# A nanobody against a Hyphomicrobiales nucleotidyltransferase domain

The starting design is a 118-residue nanobody that meets its target, a nucleotidyltransferase domain-containing protein from Hyphomicrobiales, with all three CDR loops and part of its framework.

Target sequence: MIVTVAERKSEEAARRSAAVAAVVAELRDHARRLGGRYILHGSAARGAMRYDSDVDLVLDFPSAAEGEAWRFAEKACHRHRLPCDILPLAMTEGRFRARLEAEGVVLS

Starting nanobody: QVQLVESGGGLVQAGGSLRLSCAASGSLASMHLVGWYRQAPGKQRDFLAVIRPGGSTLYADSVKGRFTISRDNAKNTAYLQMNSLKVEDTAVYYCAALRRGPEFNVYWGQGTQVTVSS

Here is the predicted structure of the unmutated complex.
């Protein structure tokens, strides 16, 4: 059976939404272990994943844990075939930072 | 140790375009993130955009669709293409780069002035 382009996009969006839920669960557990937090933002945080949406994450961890937190998030997203975009909190400033604080979903 | 130098700023009329460059003295390829920021007089420095080695990008909502970040690791240079400029885009523009390791190292340029006139 051949599916249309619109059906493929709808199916992929649904897949990414479910995959985000799995990744979020993994990130909450890992954040507790490392003593920090991931902050989800963008489409995933709004529950509005599209067929081409990335998982947008900000890392807020003690310095000693930053490398491990980043690597774990990359691996989790990769296992679930989700593109991820990771930004450390230290590289967020100004209005972007304020919006992140107002609208981000903290995973801890 | 990496030094970053911005260039390409200047005076431009509203609606116009500018392309900023960020030349790195060390290997830009070793930087995991490269970003652009700006600071208007009396305001906090704002995040604008970031690009990864694989080319994925993130933009602040205020510039999405008007600004494009890119990097050319072979030329050790990152760029910010700014289109449809508005008076409120007037600011000193900075590039920054992050080297990923056990701890993060962030390097900042000295800035280049962009002035948008009506």
């Amino acid at each position: 059976m051949i599916v249309t382009v619109a059906e493929r996009k709808s199916e992929e969006a649904a897949r990414r939404s479910a995959a985000v839920a799995a990744v979020v669960a993994e990130l909450r557990d890992h954040a507790r272990r490392l003593g920090g937090r991931y902050i989800l933002h963008g489409s995933a945080a709004r529950g509005a994943m599209r067929y081409d949406s990335d998982v947008d994450l900000v890392l807020d961890f003690p310095s000693a844990a930053e490398g491990e937190a980043w690597r774990f998030a990359e691996k989790a997203c990769h296992r679930h075939r989700l593109p991820c975009d990771i930004l450390p909190l230290a590289m967020t400033e100004g209005r972007f930072r304020a919006r992140l604080e107002a609208e981000g979903v903290v995973l801890s | 140790q990496v030094q970053l130098v911005e260039s390409g700023g200047g005076l431009v009329q509203a609606g116009g375009s500018l392309r900023l460059s960020c030349a790195a003295s060390g290997s830009l390829a070793s930087m995991h993130l490269v970003g652009w920021y700006r600071q208007a007089p009396g305001k906090q420095r704002d995040f604008l955009a970031v690009i990864r080695p694989g080319g994925s990008t993130l933009y602040a909502d205020s510039v999405k669709g008007r600004f494009t970040i890119s990097r050319d690791n072979a030329k050790n240079t990152a760029y910010l293409q700014m289109n449809s400029l508005k008076v409120e885009d007037t600011a000193v523009y900075y590039c920054a780069a992050l080297r990923r390791g056990p701890e993060f190292n962030v390097y900042w340029g000295q800035g280049t002035q962009v002035t948008v006139s009506s």

Residues are numbered sequentially along each chain, without an antibody numbering scheme. All structures and changes in binding described here are computed, and none has been checked by measurement.

The nanobody's L33, V50 and L98 cover a nonpolar patch formed by target L87, P88 and M91. On one side, CDR3 reaches the helix bearing target E66, W70 and E74. On the other, the framework lies along target E93 to R99, while CDR2 meets target D85 and F96. Each variant adds one mutation to the working design, the best so far, and is compared with it.

## CDR3 and CDR1 around target P88

With L98E, in CDR3, predicted binding is much weaker. The leucine rests on target P88 and M91, whereas the glutamate variant has no reliable pose. Burying a carboxylate against nonpolar side chains is probably costly.

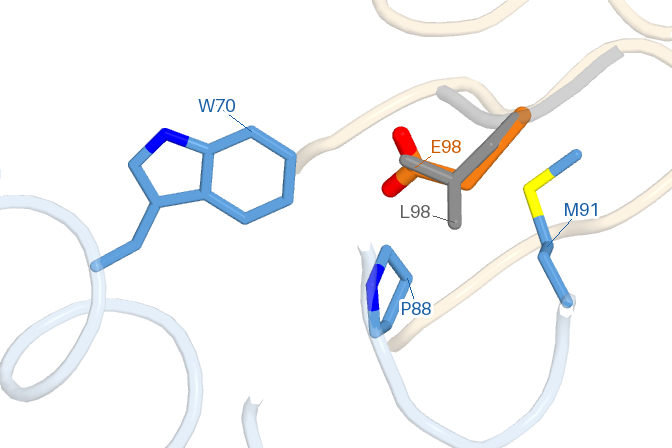
L98E is overlaid on the earlier pose near target W70, P88 and M91, with the old side chain gray, the new one orange and target residues blue. Throughout, dashed lines are the polar contacts of just the one model drawn; the text counts only contacts that most of the models share.

P102W, also in CDR3, makes the design less likely to bind, by the model. The proline only grazes target S63 and G67, and the tryptophan variant cannot be placed with confidence. The loop may depend on proline's restricted backbone.

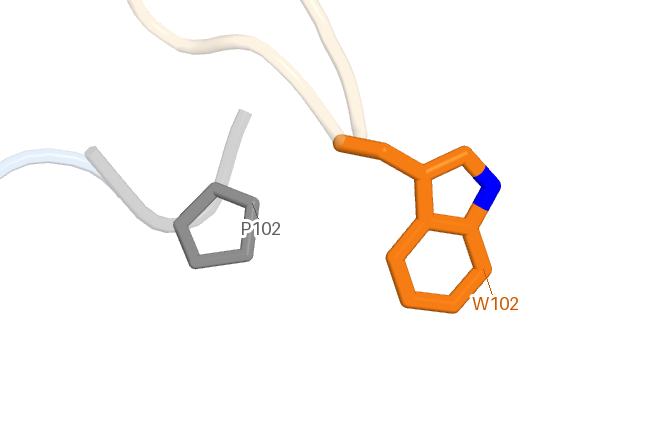
P102W is overlaid on the earlier pose, with no target residue near enough to draw.

V106Y gives stronger predicted binding. This CDR3 valine hardly reaches target M91, but tyrosine lies against P88, A90 and M91 and hydrogen-bonds to E66. Nanobody F104 also gains contact with target G67. Tyrosine seems to suit this border, offering a ring to the nonpolar patch and a hydroxyl to the acid beside it. V106Y joins the working design.

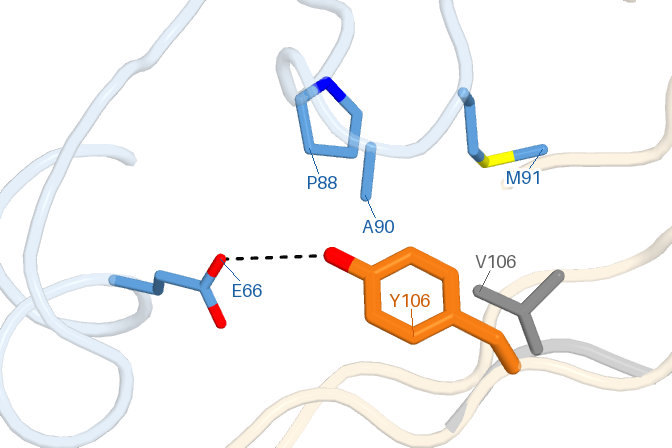
V106Y is shown with target E66, P88, A90 and M91.

L98E, repeated alongside Y106, again leaves predicted binding much weaker. The leucine now touches target W70 as well as P88 and M91, and glutamate once more yields no dependable pose. The added tyrosine does not appear to offset a charge here.

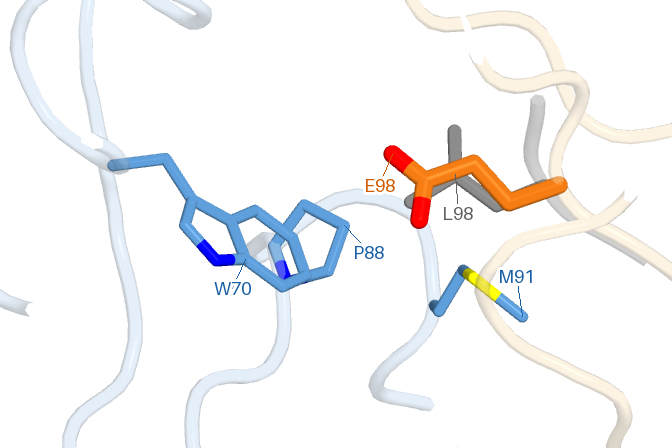
L98E is overlaid on the earlier pose beside target W70, P88 and M91.

Predicted binding is weaker with L33M, in CDR1. Both side chains touch target W70, L87, P88 and M91, so the contacts do not explain the difference. Methionine's greater flexibility may make it costlier to hold in place.

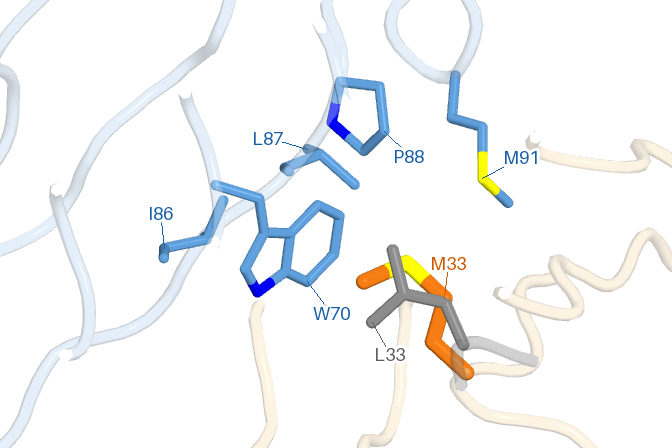
L33M is shown among target W70, I86, L87, P88 and M91.

## The target strand at D85 and neighbouring M91

R52F, in CDR2, is more likely to bind, by the model. Arginine lies against target D85 and forms a salt bridge with it; phenylalanine keeps only the packing. An exposed ion pair can be worth little once both partners shed water, and a rigid ring may cover this strand at lower cost. The working design now carries R52F and V106Y.

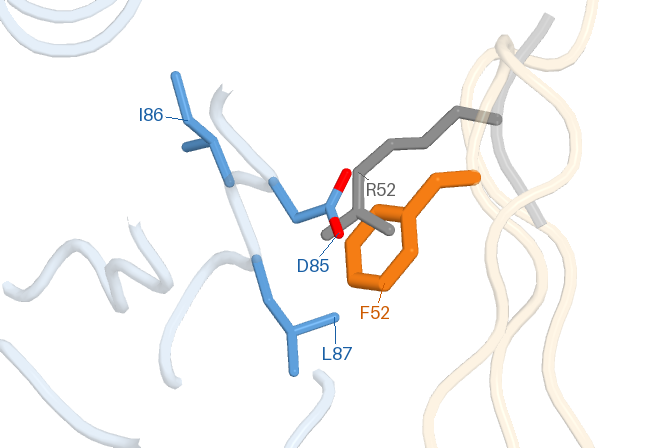
R52F is shown beside target D85, I86 and L87.

S56Q makes predicted binding much weaker. This CDR2 serine hydrogen-bonds to target D85, while glutamine merely brushes D54 and D85. The longer side chain probably cannot put its donor where the short hydroxyl sits.

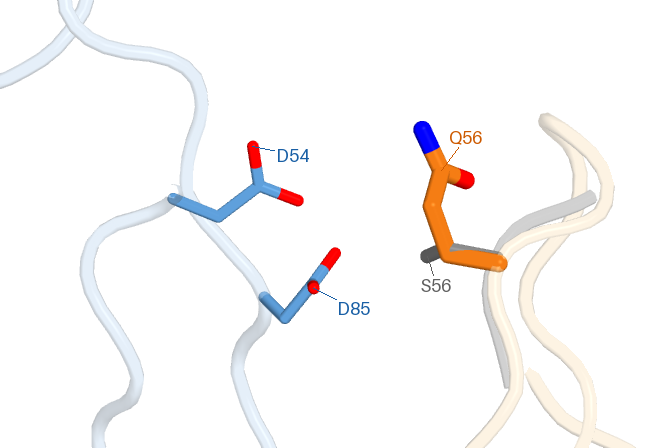
S56Q is shown near target D54 and D85.

With A97Y, at the base of CDR3, the model finds binding less likely. Neither residue makes more than glancing contact with target M91, but backbone hydrogen bonds from nanobody R45 to target G94 and from nanobody F47 to target E93 disappear. The added bulk may shift the framework away from that target loop.

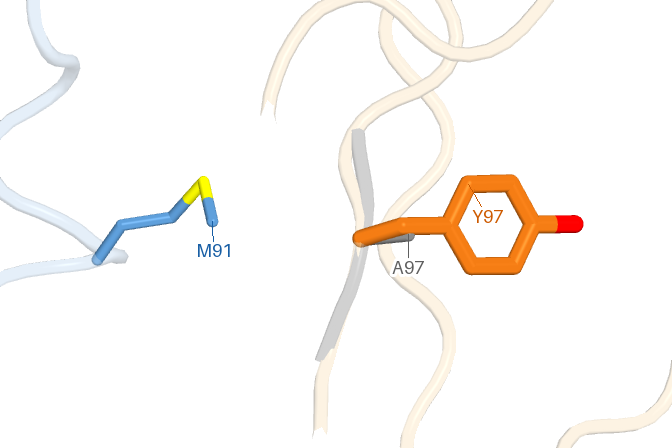
A97Y is shown next to target M91.

Predicted binding becomes much weaker with V50I, in CDR2. Isoleucine rests on target L87 just as valine does, yet the backbone hydrogen bond between nanobody F47 and target E93 is lost. The fit may be too tight for even one extra carbon.

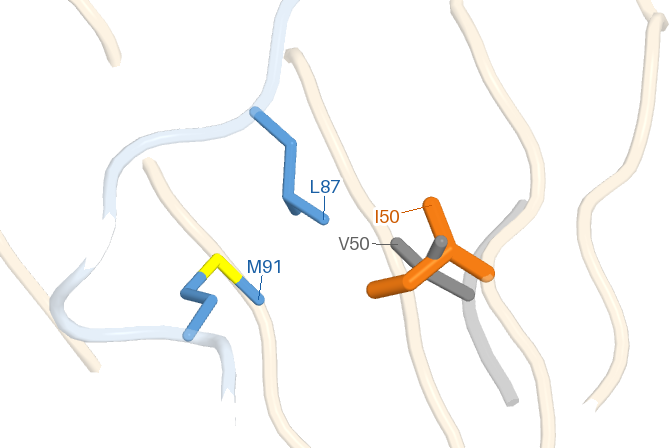
V50I is shown with target L87 and M91.

## The nonpolar patch and its flanks

L98W is far less likely to bind, by the model. Leucine spans target W70, P88 and M91, whereas tryptophan keeps only M91, although nanobody F52 gains contact with target I86. Being hydrophobic is apparently not enough when the shape is mismatched.

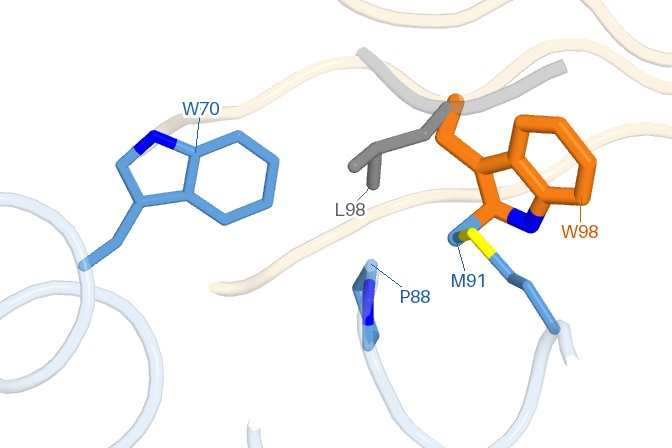
L98W is shown against target W70, P88 and M91.

For F52Y, predicted binding is weaker. Tyrosine retains the contact with target D85, adds one with I86 and hydrogen-bonds to the I86 backbone. These gains do not account for the result, though the hydroxyl may give up more in hydration than it recovers.

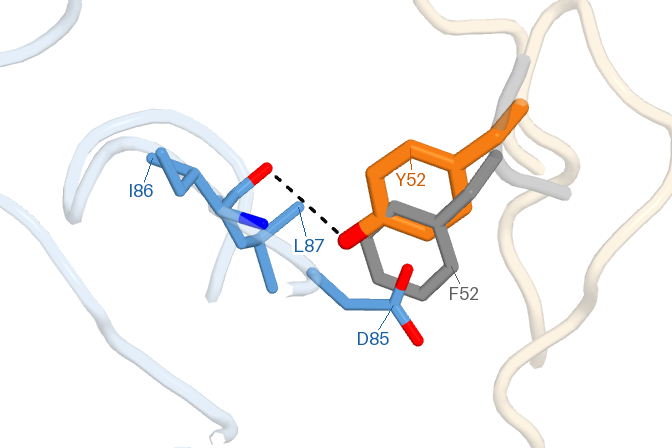
F52Y is shown alongside target D85, I86 and L87.

L58F, in CDR2, brings much weaker predicted binding. Both residues sit against target H41 and F96, so the contacts offer no explanation. A flat, rigid ring may fit this space less well than leucine.

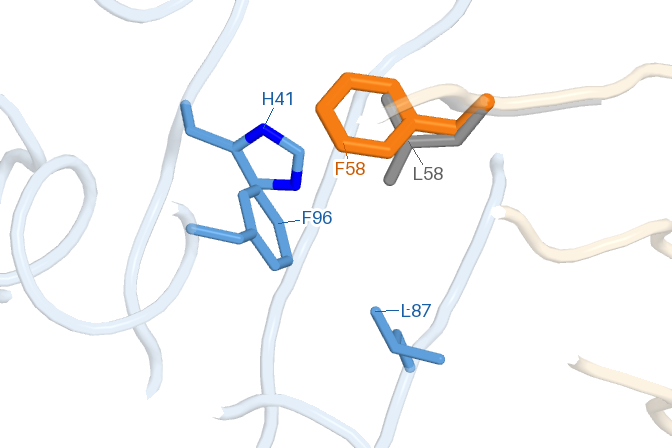
L58F is shown with target H41, L87 and F96.

The L98I variant is less likely to bind, by the model. Isoleucine holds target P88 and M91 but loses W70. Elsewhere, nanobody F52 gains contact with target I86, and nanobody E103 with target S63 and A64. Since the two side chains are isomers, the position of the branch probably matters, with leucine better shaped to reach W70.

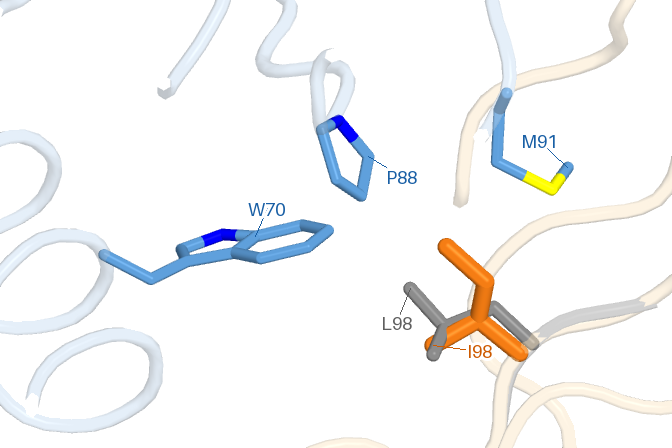
L98I is shown near target W70, P88 and M91.

F104R, in CDR3, makes predicted binding much weaker. Phenylalanine lies across target E66, G67 and W70; arginine keeps only E66, adding a salt bridge to it. Nanobody L33 also loses target W70, and nanobody R45 loses its packing and salt bridge with target E93. New hydrogen bonds from nanobody H32 to the target I86 backbone and from nanobody S56 to target D54, and packing of nanobody R100 on target E74, do not compensate. The ring seems to help seat the whole interface.

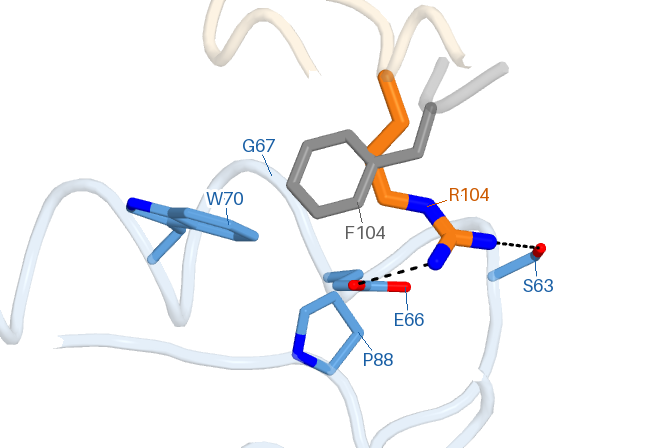
F104R is shown with target S63, E66, G67, W70 and P88.

## The base of CDR3, CDR2 and the edge of CDR1

A97G leaves predicted binding about the same. Glycine, like alanine, scarcely meets target M91, suggesting that the methyl group contributes little. The working design keeps alanine.

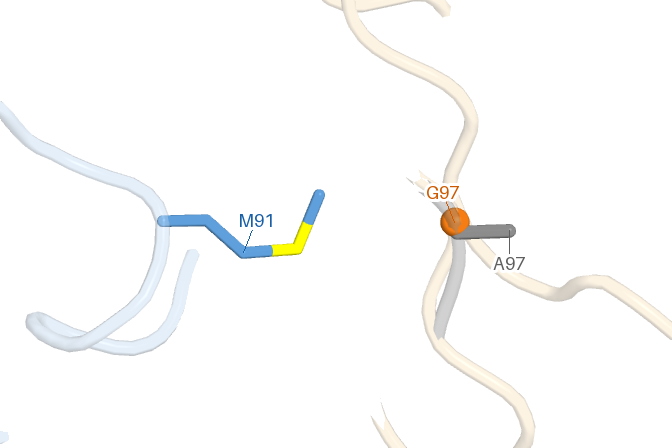
A97G is shown beside target M91.

With F52K, the design is far less likely to bind, by the model. Lysine trades the ring's packing on target D85 for a salt bridge, and nanobody D46 gains packing on target R95. Together with arginine and tyrosine, this suggests that a flat, nonpolar surface serves position 52 better than a charge or hydroxyl.

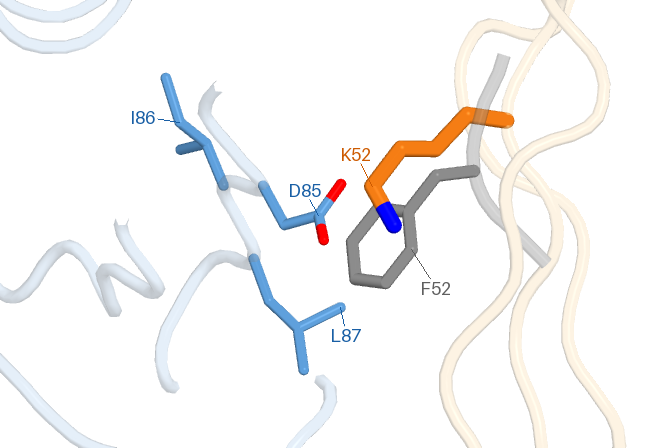
F52K is shown near target D85, I86 and L87.

Predicted binding is much weaker for S56Y. Tyrosine leans on target D85 but loses serine's hydrogen bond, while nanobody F52 gains contact with target I86. As with glutamine, a larger polar residue seems unable to reproduce the short-range bond.

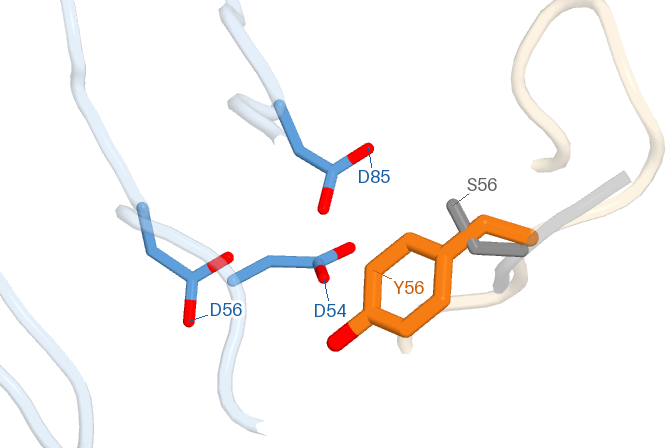
S56Y is shown with target D54, D56 and D85.

L58Y also gives much weaker predicted binding. Leucine contacts target H41 and F96, but the tyrosine variant settles into no trustworthy pose. Both rings tried here fare poorly, which points to limited room.

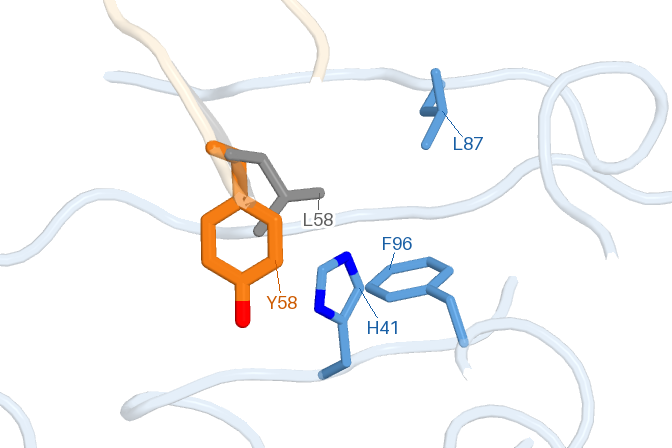
L58Y is overlaid on the earlier pose near target H41, L87 and F96.

H32F, in CDR1, is less likely to bind, by the model. The histidine has no consistent target contact in the working design, whereas phenylalanine reaches target W70. The new contact does not explain the decline.

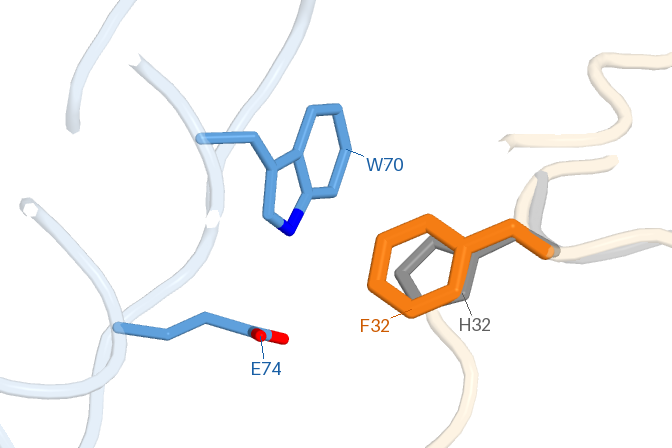
H32F is shown near target W70 and E74.

## The whole interface

The best design carries R52F and V106Y. Its predicted binding is much stronger than that of the start, and its interface is modelled with confidence.

Final nanobody: QVQLVESGGGLVQAGGSLRLSCAASGSLASMHLVGWYRQAPGKQRDFLAVIFPGGSTLYADSVKGRFTISRDNAKNTAYLQMNSLKVEDTAVYYCAALRRGPEFNYYWGQGTQVTVSS

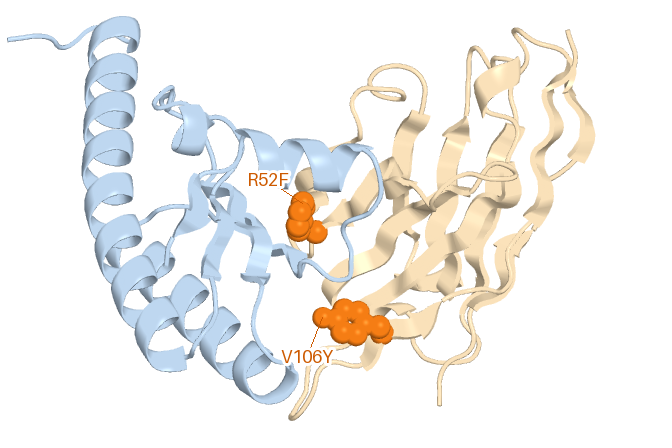
The final complex is shown with the target pale blue, the nanobody pale orange and the side chains of R52F and V106Y as orange spheres.

The predictions favor closely fitted aliphatic side chains over the target's nonpolar surface: L33 and L98 on the patch around W70 and M91, V50 on L87, and L58 against H41 and F96. They favor aromatic rings at its borders, with nanobody F52 on target D85, F104 across target E66, G67 and W70, and Y106 covering target P88, A90 and M91 while hydrogen-bonding to E66. Position 56 does best with a short serine donor to target D85, position 97 with a small residue, and position 102 with its proline.

The modelled framework supplies backbone hydrogen bonds to target E93 and G94. Salt bridges join nanobody R45, D46, D61 and R100 to target E93, R95, R99 and E74 respectively, though none of these nanobody residues is tested by mutation.

The predictions argue against charge at nanobody positions 52, 98 and 104, extra bulk at 50, 56, 58, 97 and 98, and added contacts for their own sake at 32 or 52. Even conservative swaps at 33, 50 and 98 weaken predicted binding, so this target appears to select for side-chain shape as well as chemical class.